# Editing a minibinder against an EthD domain-containing protein

The target is an EthD domain-containing protein from Pseudomonadota.

Target sequence: MIKVVTLLFKKPGLSKDEFRDYYENHHCQLGEKYLAPHALRYVRRYPILAGDGADDPEFDVMMEVWFENYHAMESAMGEMTTETAQAELSEDEEKLFDRDRTQSFIVDECESDLDVAEAQRDQEEL

Starting binder sequence: SRAELFELNKKAKKALMKAKETGDVDELIKDILKYIAELQEIVKGTVQAKAVEQLRKDYEEVRRKSSSLEAHIKAMKKLMKAIIATLFGYL

A model of the two together, with the target as the first chain:
């Protein structure tokens, strides 16, 4: 499985609400158009700040895209490289993002087995 | 552009497959260096350029430590992951 994680920044001059509204009601539909045949997940995670002393995160949204394998990912890449797709995506990206600040990476995910951990804890109590 | 990143990924994949078939480590090293430089130019002036510069530095370490085909195949796969992440970065 291939998991792409991106830290995205709103274009200066947009409010957080304007940024989220445009992304969720317009831009993500473009992403869905090119990703839906190929991707397993397409997720935007907006930080929620709570309480006194909370600092703003350095990014405005964390976006994730998941592919089952390289073939699925390469197929999505191919659809996004047409002249029409690049023009459509670029126009929206320029309106929405501070593109120079974006950080994208593929993650190596390490997951705990909490069922095993719970069972081990119960055994130690005995 | 995404078209440049897509073409770069295709070149990297082709070079990786050729290296697996021929065992030519020297050719693979030349291809990796070339494609890192191409990626650096594509991301020039952005924050993503920092990640690509770190990739270049990490590869210099691989070159110093190993001449094995396996180490350089792994490095090309790492480069391809960076190209892919960059391409999807604005969705």
């Amino acid at each position: 499985m291939i998991k792409v994680v991106t830290l995205l920044f709103k274009k200066p001059g947009l409010s957080k609400d304007e940024f989220r509204d445009y992304y969720e009601n317009h831009h993500c539909q473009l992403g869905e158009k090119y990703l839906a045949p190929h991707a397993l997940r397409y997720v935007r995670r907006y930080p929620i700040l709570a309480g006194d002393g909370a600092d703003d995160p350095e990014f405005d949204v964390m976006m994730e895209v998941w592919f089952e394998n390289y073939h699925a990912m390469e197929s999505a890449m191919g659809e996004m490289t047409t002249e029409t797709a690049q023009a459509e995506l670029s126009e929206d990206e320029e309106k929405l993002f501070d593109r120079d600040r974006t950080q994208s990476f593929i993650v190596d995910e390490c997951e705990s087995d909490l069922d095993v951990a719970e069972a081990q804890r119960d055994q130690e109590e005995l | 552009s995404r078209a440049e990143l897509f073409e770069l990924n295709k070149k990297a994949k082709k070079a990786l497959m050729k290296a697996k078939e021929t065992g030519d480590v020297d050719e693979l090293i030349k291809d990796i260096l070339k494609y890192i430089a191409e990626l650096q130019e594509i991301v020039k002036g952005t924050v993503q350029a920092k990640a690509v510069e770190q990739l270049r530095k990490d590869y210099e370490e691989v070159r110093r430590k190993s001449s094995s085909l396996e180490a350089h195949i792994k490095a090309m796969k790492k480069l391809m992951k960076a190209i892919i992440a960059t391409l999807f970065g604005y969705l």

All structures and binding changes here are computed predictions, not laboratory measurements.

## V47→A

Is the V47→A candidate better than the starting binder, worse, or tied? It is a predicted tie. In the binder's third helix, alanine keeps valine's packing against target R101 and Q103 and its hydrogen bond to D100. That bond joins two backbones, which may explain why the side chain can shrink.

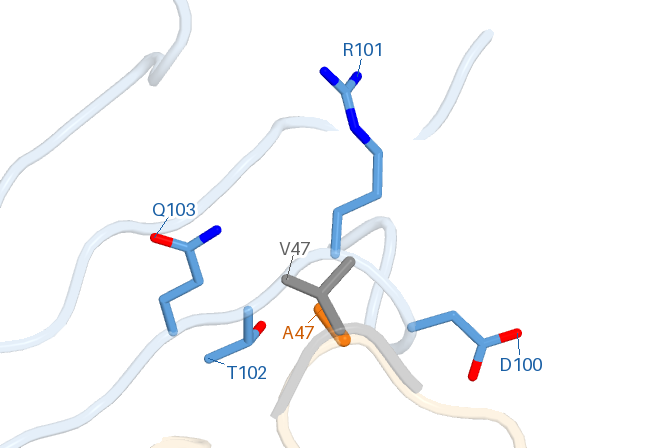
V47→A beside target D100, R101, T102 and Q103, with the old side chain gray, the new one orange and target residues blue. Here and below, any dashes link polar atoms that lie close in one sampled model; the text follows the consensus of the predictions, so the two can differ.

## F88→I

Is F88→I enhancing, neutral or detrimental for affinity? Neutral, by prediction. From the binder's fourth helix, phenylalanine reaches a hydrophobic pocket of target V4, F67, M73, A76, M77 and M80. Isoleucine keeps V4 and F67 and adds V65, while neighboring contacts shift. A smaller nonpolar group apparently suffices.

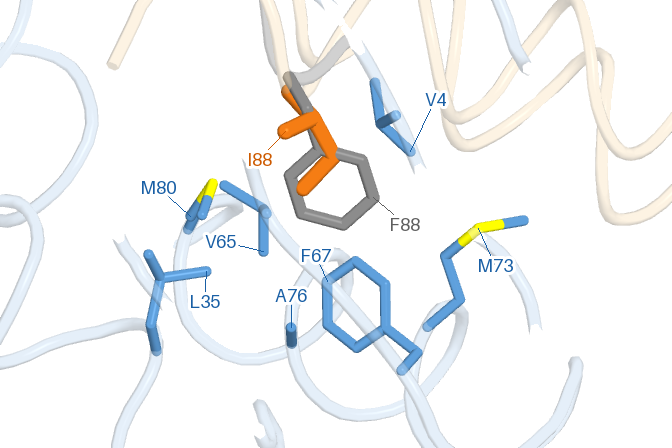
F88→I among target V4, V65, F67, M73, A76 and M80.

## F6→V

Does F6→V strengthen binding? No, modelled binding about matches the start. In the binder's first helix, valine still meets target M77 and T81 but loses G78, suggesting that the ring's extra reach adds little.

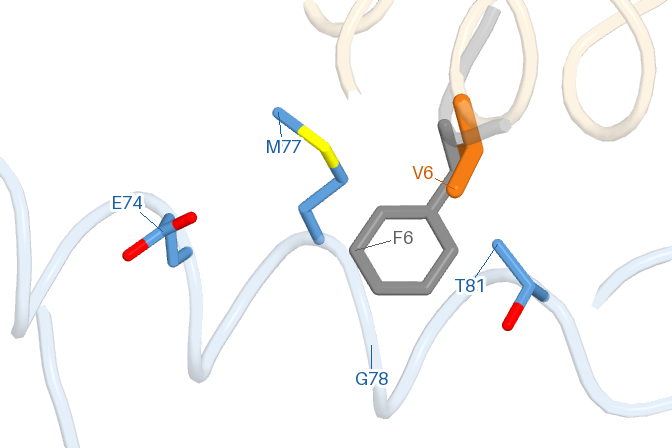
F6→V near target E74, M77, G78 and T81.

## A85→L/F88→D

Should A85→L/F88→D be avoided? Yes, predicted binding drops sharply. In the starting binder's fourth helix, A85 lies against target S104 and F105, and F88 occupies the hydrophobic pocket. This candidate cannot be placed reliably, so its contacts are unknown. Burying aspartate's charge is probably costly, and leucine may crowd the target strand, but neither edit is tested alone.

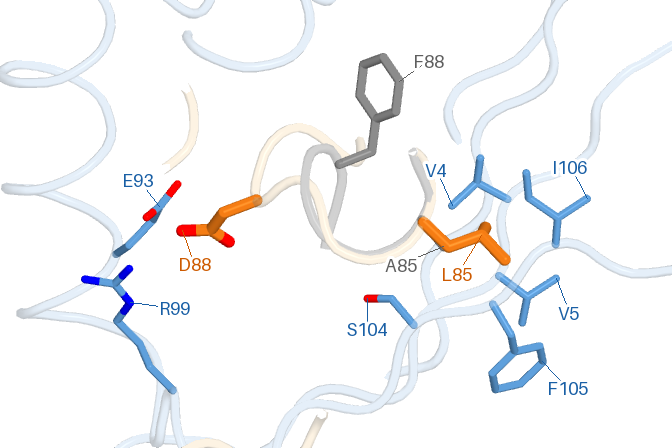
A85→L/F88→D laid onto the earlier design's pose, with target V4, S104, F105 and I106.

## K13→R

Does K13→R raise, lower or preserve binding? It is expected to preserve it, so the start remains the current lead. This first-helix binder position keeps its positive charge and its salt bridge to target E74, while its packing moves from E74 to Y70.

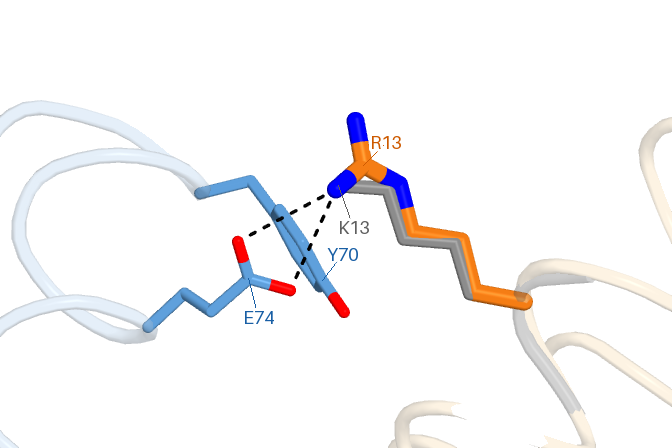
K13→R beside target Y70 and E74.

## G89→A

How would you tag G89→A: better, worse or tie? Better, in the prediction, and it becomes the current lead. Glycine, in the binder's terminal loop, only grazes the target, whereas alanine makes a backbone hydrogen bond to target T6. Alanine restricts backbone freedom, which may settle the loop into a bonding position. The gain comes even though binder K13 loses its salt bridge to target E74.

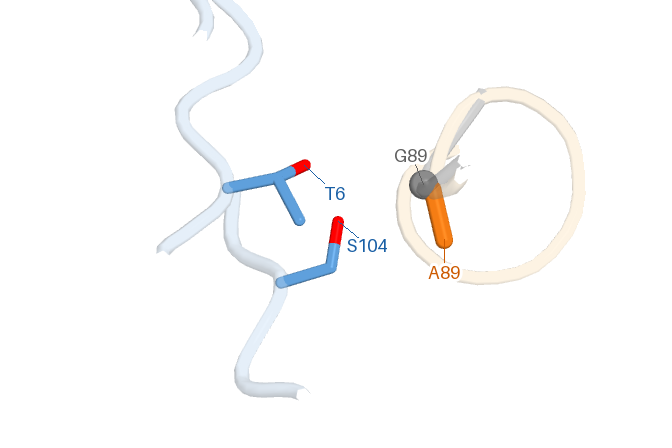
G89→A with target T6 and S104.

## L5→H/Y90→W

Would you class L5→H/Y90→W as enhancing, neutral or detrimental? Detrimental to computed affinity. In the binder's first helix, L5 merely brushes target M77, and histidine finds no stable partner. In the terminal loop, Y90 lies against target L8, E93, F97, R99 and T102. Tryptophan keeps most of this but loses L8 and the hydrogen bond to R99's backbone. The larger ring may fit less well, though histidine could share the blame.

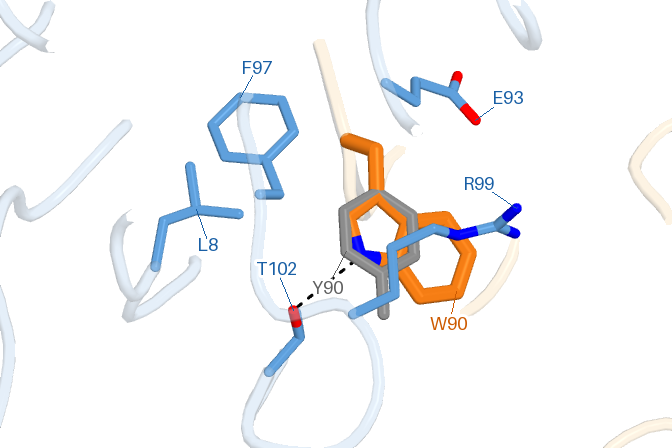
Y90→W among target L8, E93, F97, R99 and T102.

## Y90→R

Does Y90→R give stronger binding than the current lead? No, the two are predicted to be level. Arginine also gives up the bond to target R99, but it keeps L8 and forms a salt bridge with E93. Its long stem and charged tip plausibly make up for the missing ring.

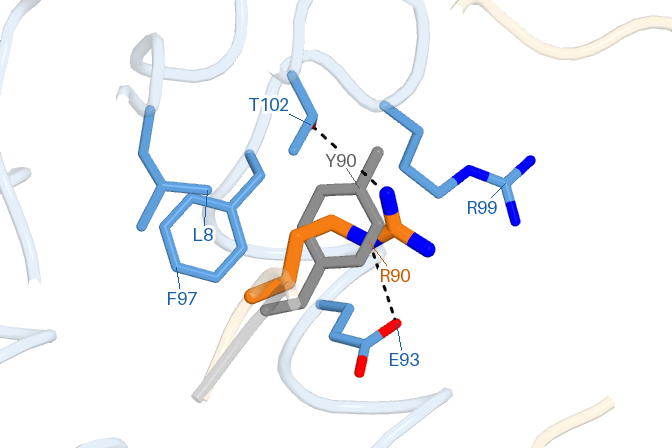
Y90→R with target L8, E93, F97, R99 and T102.

## A3→G/Q48→M

Is A3→G/Q48→M a pair to avoid? Not necessarily, since its modelled effect is neutral. Glycine in the binder's first helix loosens alanine's contact with target T81. In the third helix, glutamine skims target T102 and methionine skims S104. Both positions seem peripheral in the current lead.

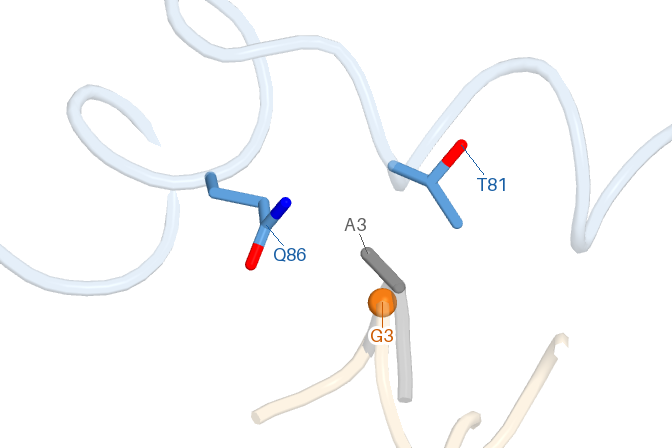
A3→G near target T81 and Q86.

## L87→F

Consider L87→F: does binding rise, fall or hold? Predicted binding rises greatly, and the edit joins G89→A in the current lead. Leucine, in the binder's fourth helix, meets only target M77, while phenylalanine spans M77, M80 and T81. Flexible methionine side chains mold well around aromatic rings, so fuller coverage of this target helix probably explains the gain.

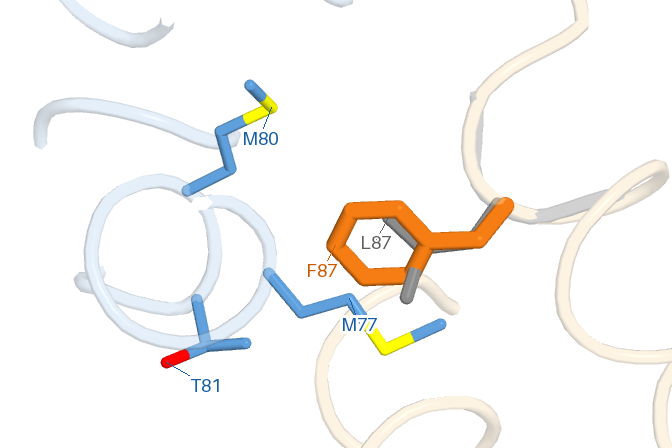
L87→F beside target M77, M80 and T81.

## K13→Y/K81→Y

Does K13→Y/K81→Y come out better, worse or tied? Better, as computed, and both edits are carried forward. At binder position 13, lysine touches target Y70, and tyrosine extends to H71 as well. At position 81 in the binder's fourth helix, both residues rest on target I106, a nonpolar partner that may prefer a ring to a charged chain. Either edit could be responsible.

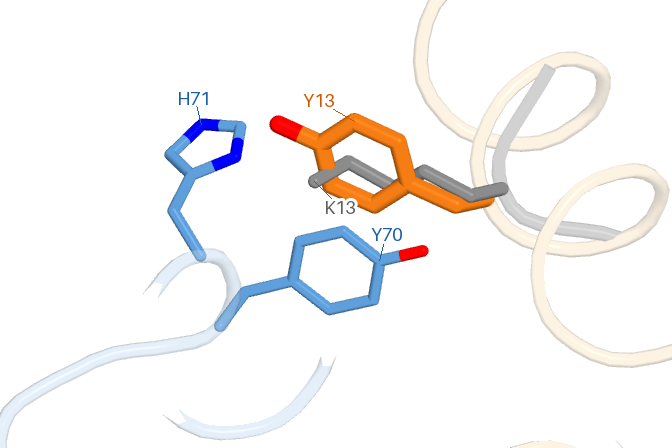
K13→Y with target Y70 and H71.

## F87→Y

Is the effect of F87→Y enhancing, neutral or detrimental? Neutral for predicted affinity. Tyrosine stays against target M77 and M80 and hydrogen-bonds to M77's backbone, but loses T81. The changes may offset each other, and the binder keeps F87.

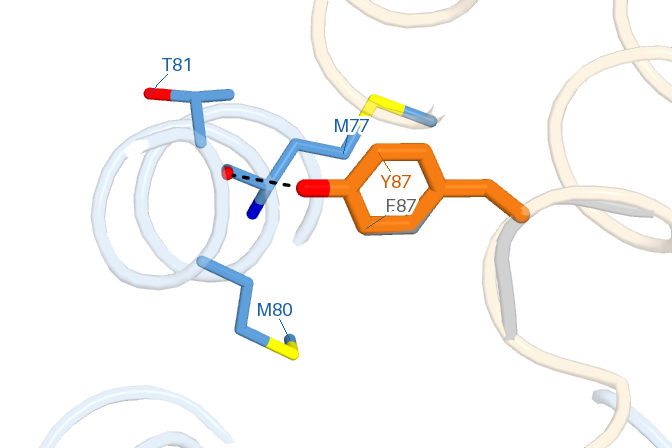
F87→Y near target M77, M80 and T81.

## Y13→K/V47→A

Does Y13→K/V47→A tighten binding? No, expected binding stays near that of the current lead. Restored lysine keeps target Y70 and loses H71, while alanine retains valine's contacts with target D100 and T102. This hints that binder Y81 matters more than Y13, although the accompanying V47→A prevents a clean comparison.

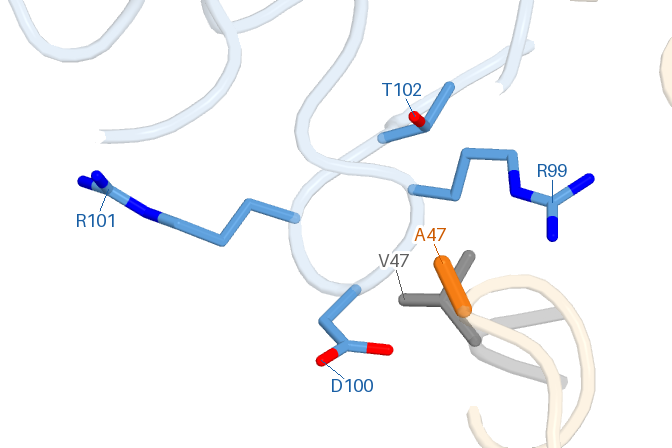
V47→A beside target R99, D100, R101 and T102.

## Y13→F

Should you steer clear of Y13→F? Not necessarily, as it is predicted to be neutral. Phenylalanine stays on target Y70 and lets go of H71, again suggesting that the H71 contact is dispensable.

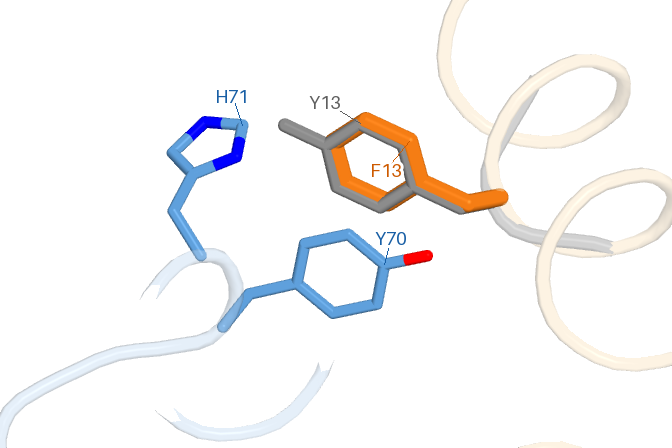
Y13→F next to target Y70 and H71.

## F87→K/Y90→G

Will F87→K/Y90→G raise, lower or preserve binding? It lowers modelled binding steeply. Lysine still reaches target M77 and M80, but loses T81 and brings charge to a greasy patch. Glycine keeps the backbone bond to target H27 and forfeits all of tyrosine's side-chain contacts. Binder A89 also loses its bond to target T6. Both edits plausibly hurt, in unknown proportions.

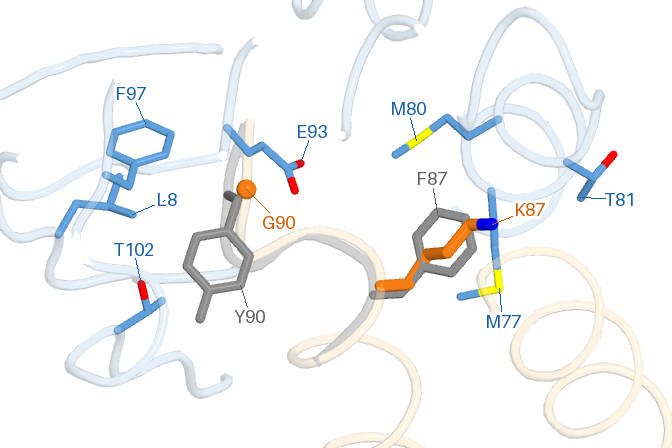
F87→K/Y90→G with target L8, M77, M80, T81, E93, F97 and T102.

## L91→W

Which tag fits L91→W: better, worse or tie? Far worse, by prediction. The binder's last residue, leucine, nestles against target L35, Y42 and M80 while its backbone bonds to Y23, H27 and Y42. Tryptophan lies against target G31, M80 and L89, and only the Y23 bond survives. Its bulk probably pushes the chain end away from its polar partners.

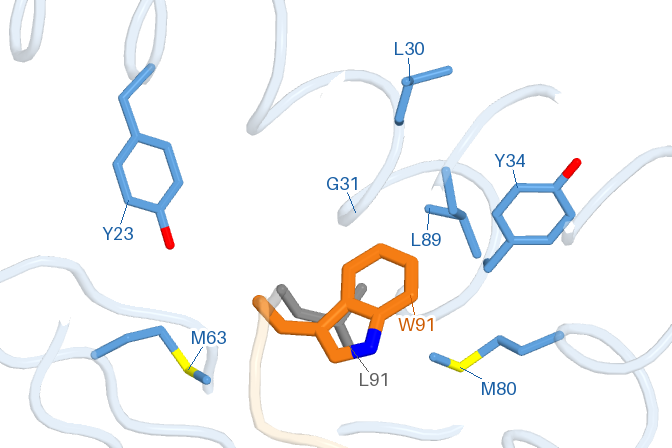
L91→W among target Y23, G31, M80 and L89.

## What the predictions favor

The best design combines K13→Y/K81→Y/L87→F/G89→A. Its interface is modelled with confidence, and it is predicted to bind far better than the start.

Final binder sequence: SRAELFELNKKAYKALMKAKETGDVDELIKDILKYIAELQEIVKGTVQAKAVEQLRKDYEEVRRKSSSLEAHIKAMKKLMYAIIATFFAYL

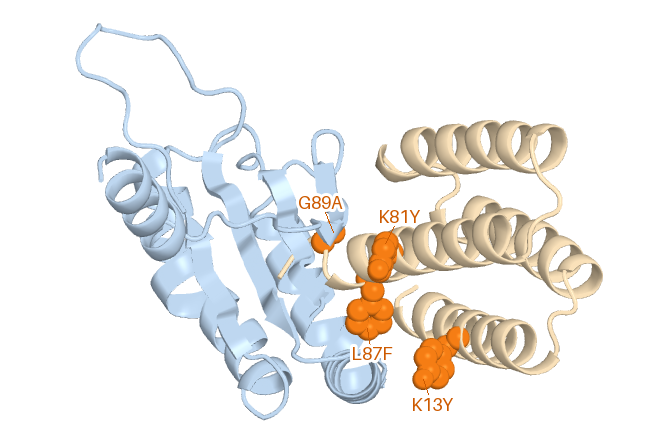
The whole final complex, with the target pale blue, the binder pale orange and side chains that differ from the start as orange spheres.

The predictions favor an interface carried by the binder's fourth helix and terminal loop. Binder position 87 does best with an aromatic ring, phenylalanine or tyrosine, against target M77 and M80. Position 88 suits a nonpolar pocket filler, phenylalanine or isoleucine. In the binder's loop, alanine is preferred to glycine at 89, tyrosine or arginine serves at 90, and leucine fits at 91. Tyrosines at binder positions 13 and 81 help as a pair, although 13 accepts several residues, and positions 3, 6, 47 and 48 tolerate the edits tried.

The predictions argue against tryptophan at binder position 91. Less certainly, because these edits come in pairs, they also disfavor charge at 87 or 88, leucine at 85, histidine at 5, and glycine or tryptophan at 90. Overall, they favor covering the target's hydrophobic surface while leaving the binder's tail room to make its backbone hydrogen bonds.